# Antibody substitutions against citrate lyase acyl carrier protein

The target is bacterial citrate lyase acyl carrier protein: MKIQKKAHAGTLESGDVLVTVMPSDTLTIEIQSPVVRQFGDAIERSARDVLDAMNIRQGAIHLDDQGALDCTLRARLHTAISRALMEEDDTADPSGKDGNTVVMTE

The starting antibody Fv, numbered sequentially along each chain: VH: EVQLQQSGPELVKPGASVKMSCKASGYDFTKYSMNWVKQSHGKSLEWIGRIYPNQLDDFYNQKFKGKATLTVDKSSRTAHMELRSLTSADSALYFCVRYGSSYSYFFAYWGQGTTVTVSS VL: DILLTQSPAILSVSPGERVSFSCRASQSINENLHWYQQRTNGSPRLVIKYADELESGIPSRFSGSGSGTDFTLSINSVESEDIADYYCQQSVTRLTTFGGGTKLEIK

Every structure and binding outcome here is a computed prediction, with nothing measured.

## Heavy-chain T30→D and Y103→A, light-chain Y50→E

Could these substitutions weaken the interaction with the target? Yes, they are predicted to weaken it greatly. In the parent, heavy-chain Y103 in CDR-H3 lies against target I31, V36, G40 and E44 and hydrogen-bonds to D41 and E44. Light-chain Y50 in CDR-L2 rests on target R37, while heavy-chain T30 in CDR-H1 grazes target T26. The variant has no reliable pose. Losing both aromatic rings plausibly costs packing, and the starting design remains the parent.

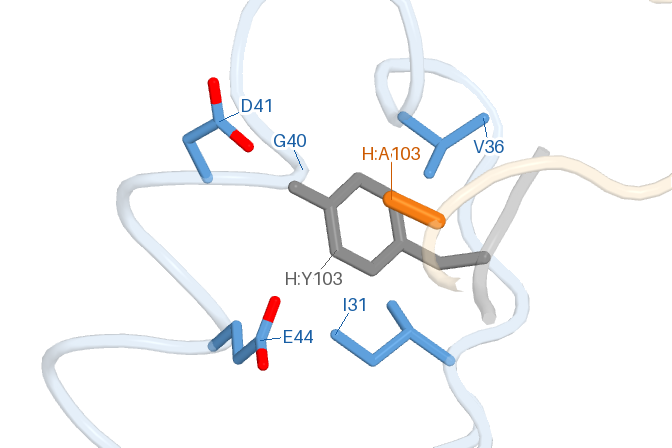
Heavy-chain Y103→A, laid onto the parent's pose near target I31, V36, G40, D41 and E44, with the old side chain gray, the new one orange and target residues blue. In every panel, a dashed line is a polar contact in that particular model; only those that persist from model to model count as bonds in the text.

## Light-chain E53→D and R94→V

Does the antibody bind better with this pair? No, predicted binding is far worse. Light-chain E53 in CDR-L2 forms a salt bridge with target R37, which the shorter aspartate may struggle to reach. Light-chain R94 in CDR-L3 pairs with target E30 and leans on H62. The variant cannot be placed confidently, neither change is isolated, and the parent stays.

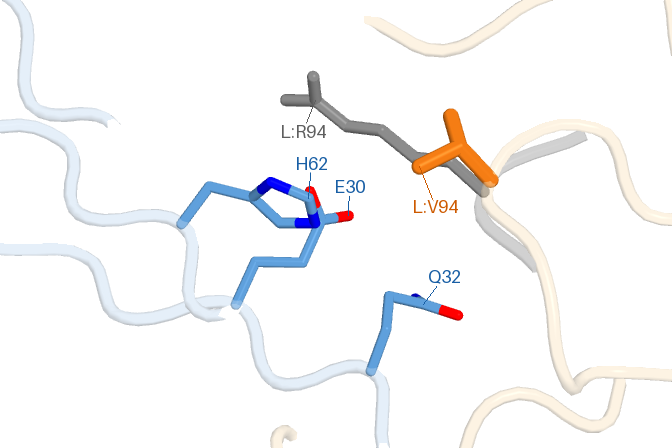
Light-chain R94→V, laid onto the parent's pose near target E30, Q32 and H62.

## Heavy-chain N54→H, light-chain R94→Q

Do these changes do anything to binding at all? Yes, they sharply weaken it in the prediction. Heavy-chain N54 in CDR-H2 hydrogen-bonds to target S24 and T26 and touches D25, in a spot where histidine may be too bulky. Glutamine at light-chain 94 cannot form a salt bridge with target E30. No dependable pose shows which change matters, and both are dropped.

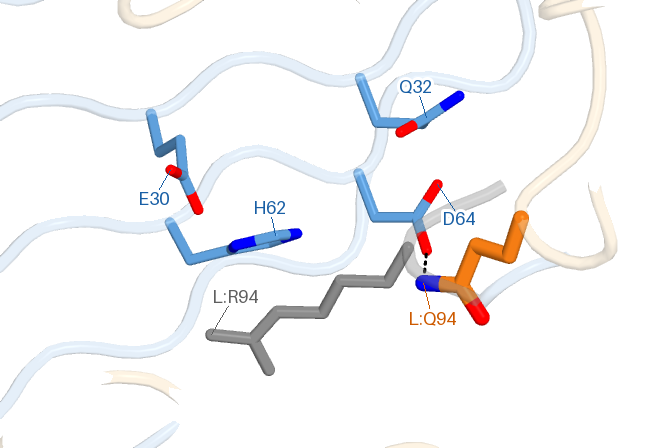
Light-chain R94→Q beside target E30, Q32, H62 and D64.

## Light-chain D52→S and R94→H

Could this combination loosen the antibody's hold? Yes, the expected loss is large. Serine removes the charge that light-chain D52 in CDR-L2 offers to target R37, while histidine is shorter than the arginine that reaches target E30 and is mostly neutral. Either could contribute, but the variant's placement is too uncertain to tell. The parent is kept.

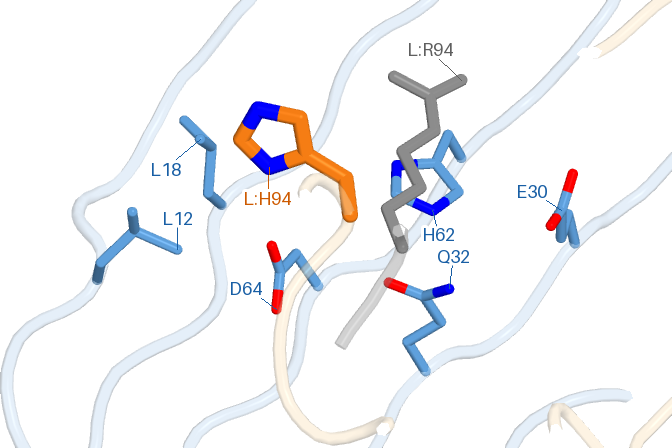
Light-chain R94→H with target E30, Q32, H62 and D64 among its neighbors.

## Heavy-chain Y52→Q and L56→G, light-chain V92→N

Is binding better with these substitutions? No, it is computed to be much worse. In CDR-H2, heavy-chain Y52 covers target T28 and heavy-chain L56 meets target P23. Light-chain V92 in CDR-L3 only brushes target Q32. All the replacements shed nonpolar surface, and glycine may also loosen the loop. The variant finds no convincing pose and is discarded.

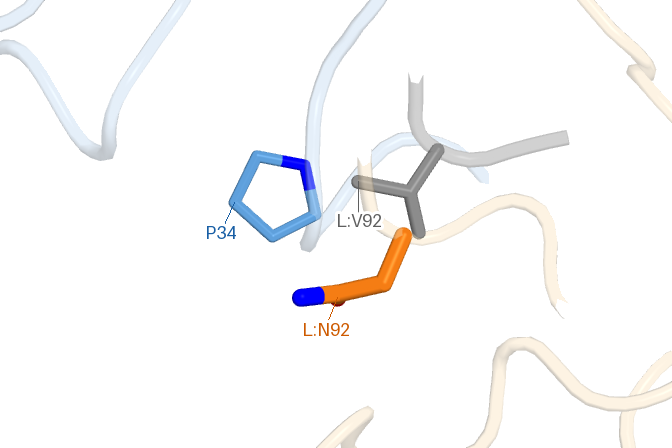
Light-chain V92→N near target P34.

## Heavy-chain T30→V, light-chain Y50→L

Does this pair affect binding at all? Yes, it is predicted to weaken it. Heavy-chain T30 makes little contact with target T26, so suspicion falls on light-chain 50, where leucine lacks the flat ring that tyrosine lays against target R37. That remains an inference, with the changes combined and the pose unreliable. The parent stands.

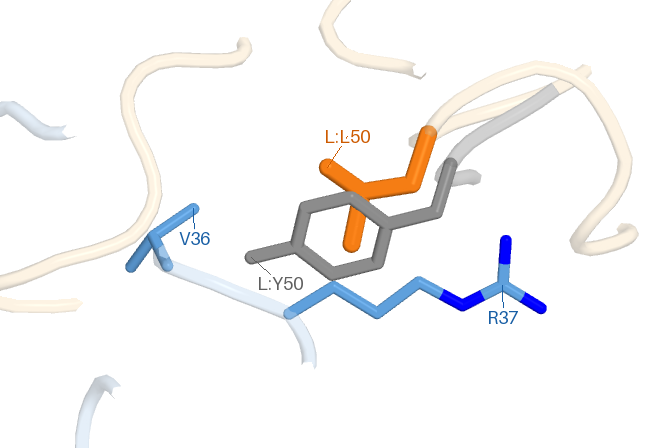
Light-chain Y50→L beside target V36 and R37.

## Heavy-chain N54→S and Q55→A

Could these CDR-H2 substitutions weaken the interaction? Unlikely; the prediction is that they strengthen it. Heavy-chain S54 rests on target T26 without asparagine's hydrogen bonds. Heavy-chain A55 lightly touches target S24, T26 and T28, where glutamine had no lasting contact, and heavy-chain D57 leaves target A60. These contacts do not clearly explain the gain, though smaller side chains may seat the loop more easily. This variant becomes the parent.

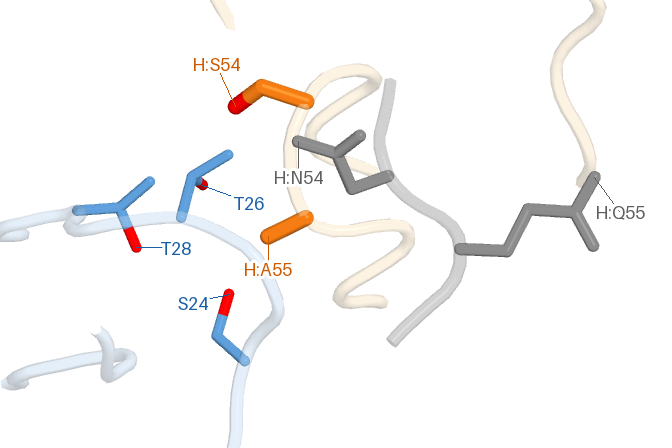
Heavy-chain N54→S and Q55→A near target S24, T26 and T28, with the old antibody laid onto the new pose.

## Light-chain N32→D

Does the antibody bind better with N32→D? No, far worse by prediction. Light-chain N32 in CDR-L1 hydrogen-bonds to the backbone of target P34. Proline's backbone can only accept such a bond, and charged aspartate cannot donate one. That probably explains why this lone substitution leaves no trustworthy pose. Asparagine stays.

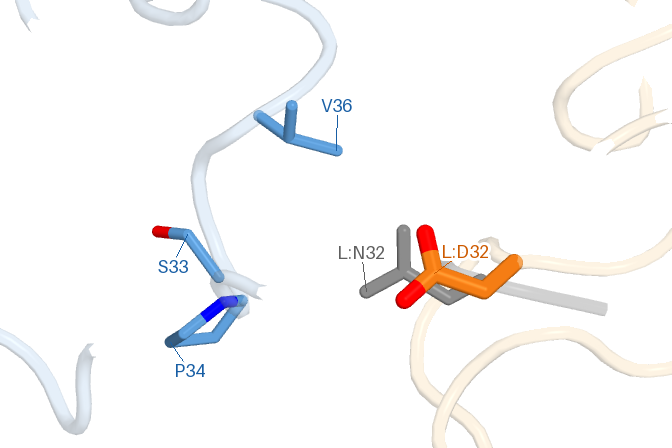
Light-chain N32→D beside target S33, P34 and V36.

## Heavy-chain Y103→H, light-chain Y50→D

Do these replacements make any difference to binding? Yes, modelled binding falls steeply. Histidine offers a smaller, more polar ring to the patch formed by target I31, V36, G40 and E44. Aspartate complements the charge of target R37 but cannot cover it as tyrosine does. Lost packing is a plausible cause, although the variant's pose is unresolved. Both tyrosines are retained.

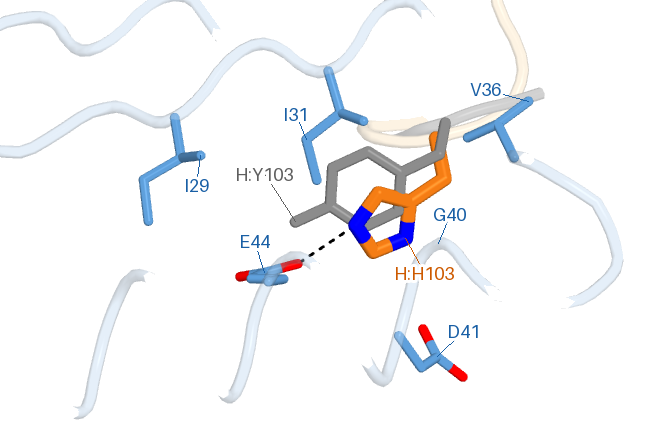
Heavy-chain Y103→H among target I29, I31, V36, G40, D41 and E44.

## Heavy-chain Y105→K

Could Y105→K in CDR-H3 weaken the interaction? Unlikely; it is predicted to strengthen it greatly. Tyrosine lies against target I31 and Q32 and hydrogen-bonds to the I31 backbone. Lysine keeps that bond, adds one to Q32 and forms a salt bridge with target E30. Its flexible, positive side chain seems well suited to this polar strand.

Heavy-chain S102 also gains hydrogen bonds to the target's I31 backbone and E44, and heavy-chain D57 to target H62. Packing is lost between heavy-chain Y103 and target E44, and between light-chain R94 and target H62. K105 is carried forward.

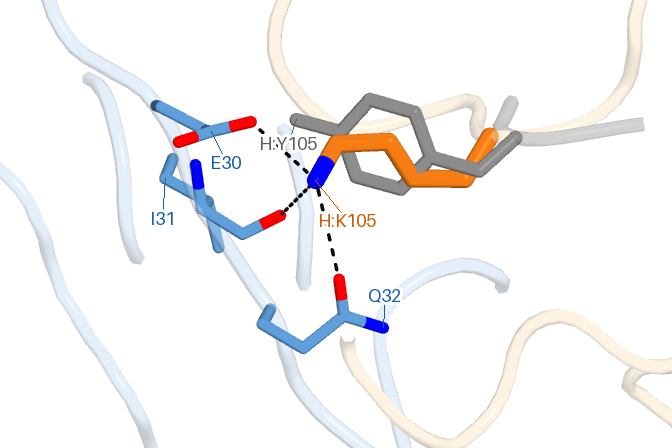
Heavy-chain Y105→K beside target E30, I31 and Q32.

## Light-chain T93→S and R94→H

Is binding better with these CDR-L3 changes? No, it is expected to be far worse. Light-chain 93 skims target Q32 with either side chain. Light-chain H94 still contacts Q32 but trades arginine's salt bridges with target E30 and D64 for packing and a hydrogen bond at D64. Heavy-chain S54 also shifts from target T26 to S24. Histidine may be a poor fit here, though it is not tested alone. The parent is unchanged.

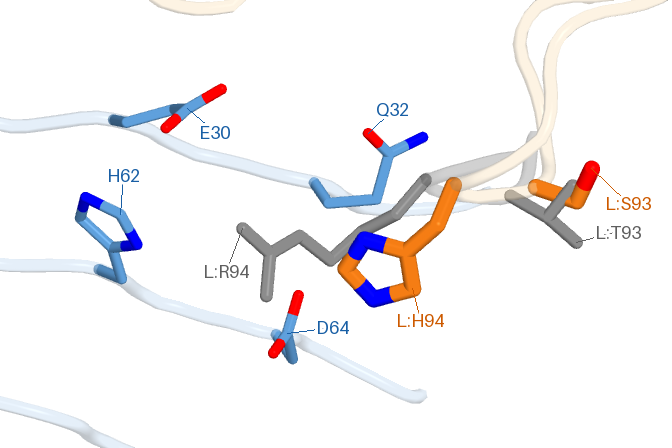
Light-chain R94→H and T93→S near target E30, Q32, H62 and D64.

## Heavy-chain K31→D and Y52→L, light-chain R94→F

Do these substitutions do anything to binding? Yes, they strengthen it in the prediction. Heavy-chain 31 in CDR-H1 grazes target T28 before and after. Heavy-chain L52 gives up tyrosine's packing on target E30 and just reaches T28 and A60. Light-chain F94 loses the salt bridges and settles against target H62.

Meanwhile, heavy-chain S33 gains a hydrogen bond to target E30, and heavy-chain S54 leaves target T26 to bond with S24 and T28. Ring packing and these new bonds may outweigh the lost charge pairing, but no single substitution can be credited. All enter the parent.

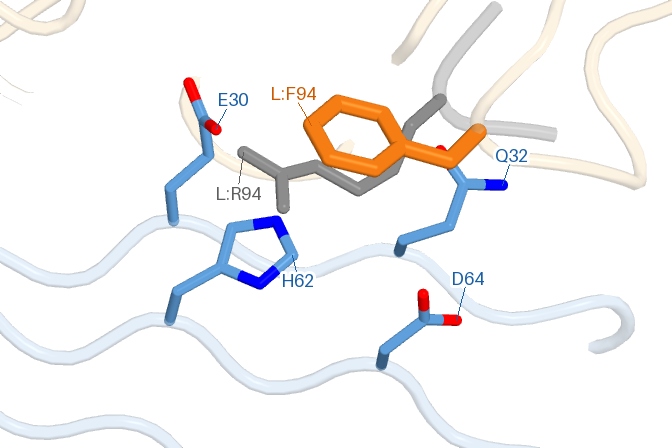
Light-chain R94→F beside target E30, Q32, H62 and D64.

## Heavy-chain S33→E, light-chain F94→M

Could this pair weaken the interaction? Unlikely; predicted binding stays similar. Heavy-chain E33 in CDR-H1 replaces serine's hydrogen bond to target E30 with a nearby like charge, and the salt bridge from heavy-chain R50 to E30 disappears. Light-chain M94 leaves target H62 and only brushes Q32 and D64. New hydrogen bonds from heavy-chain D31 and S54 to the target's S24–T26 loop may compensate. The parent is kept.

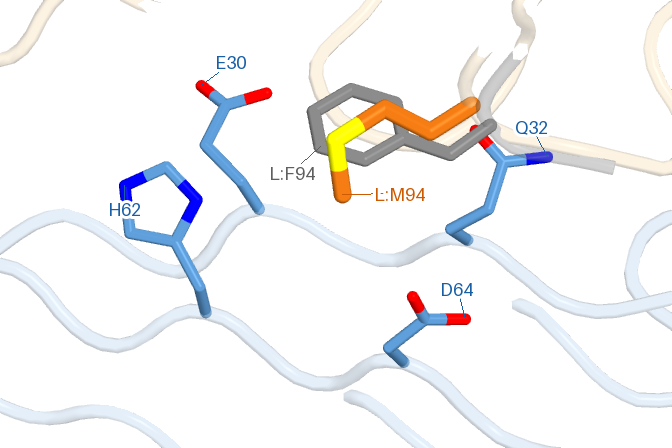
Light-chain F94→M near target E30, Q32, H62 and D64.

## Heavy-chain S33→G, light-chain Y50→P

Does the antibody bind better with these changes? No, computed binding is much worse. Glycine loses the hydrogen bond to target E30. Proline keeps only a faint contact with target R37, where tyrosine covers V36 and R37 and makes a backbone hydrogen bond. Light-chain E53 also loses its salt bridge with R37, suggesting that CDR-L2 is disturbed. New salt bridges from heavy-chain K74 and K105 to target D25 and E30, respectively, do not rescue the variant, which is dropped.

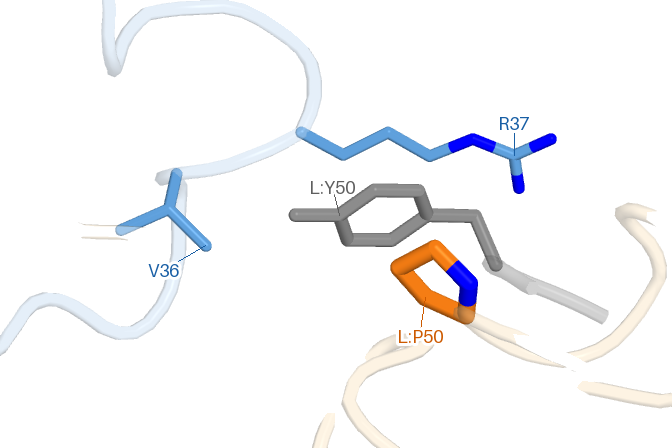
Light-chain Y50→P beside target V36 and R37.

## Heavy-chain S104→N, light-chain N30→I

Do these substitutions change binding at all? Yes, they are predicted to strengthen it. Heavy-chain 104 in CDR-H3 has no persistent target contact either way. Light-chain I30 in CDR-L1 sits against target P34, which asparagine scarcely reaches in the parent. Nonpolar packing on the proline ring is the likelier, though untested, explanation. Both changes are kept, despite a lost salt bridge between heavy-chain D57 and target K6.

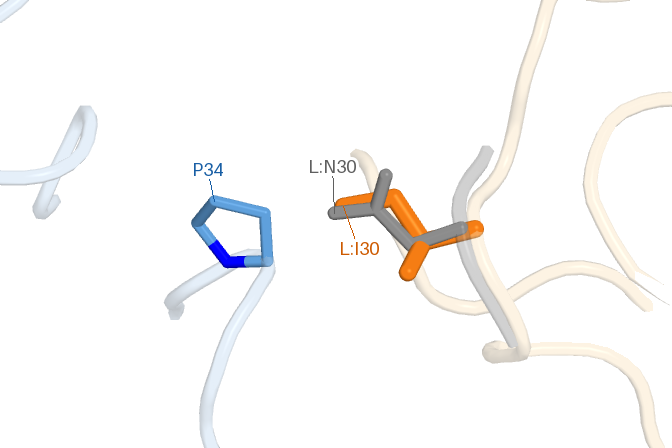
Light-chain N30→I beside target P34.

## What does this target want from a binder?

The best design carries heavy-chain K31→D, Y52→L, N54→S, Q55→A, S104→N and Y105→K, with light-chain N30→I and R94→F. It has a confident modelled interface and is predicted to bind far better than the start.

Its sequence is: VH: EVQLQQSGPELVKPGASVKMSCKASGYDFTDYSMNWVKQSHGKSLEWIGRILPSALDDFYNQKFKGKATLTVDKSSRTAHMELRSLTSADSALYFCVRYGSSYNKFFAYWGQGTTVTVSS VL: DILLTQSPAILSVSPGERVSFSCRASQSIIENLHWYQQRTNGSPRLVIKYADELESGIPSRFSGSGSGTDFTLSINSVESEDIADYYCQQSVTFLTTFGGGTKLEIK

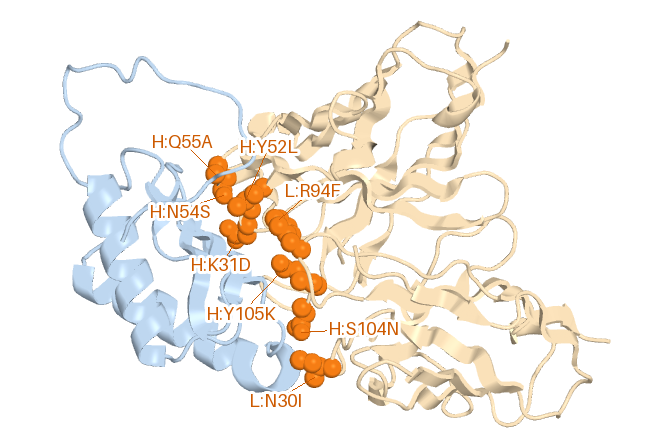
The whole final complex, with the target pale blue, the antibody pale orange and side chains that differ from the start as orange spheres.

Along the target's E30–Q32 strand, the predictions favor polar partners. Heavy-chain K105, the clearest individual gain, bonds to the I31 backbone and Q32, while heavy-chain S102 bonds to that backbone and S33 and R50 engage E30. Target P34 appears to want a hydrogen-bond donor at light-chain 32 and nonpolar packing from light-chain I30.

Against the target's helix, they favor tyrosines at heavy-chain 103 and light-chain 50, with acidic light-chain D52 and E53 meeting target R37. Small residues at heavy-chain 54 and 55 suit the region around target M22–T28. Light-chain 94 need not be charged, since phenylalanine can pack against target Q32 and H62.

The clearest thing to avoid is aspartate at light-chain 32. Replacing either of those tyrosines, altering the acidic pair or placing histidine at light-chain 94 also accompanies weaker predicted binding, though always alongside other substitutions.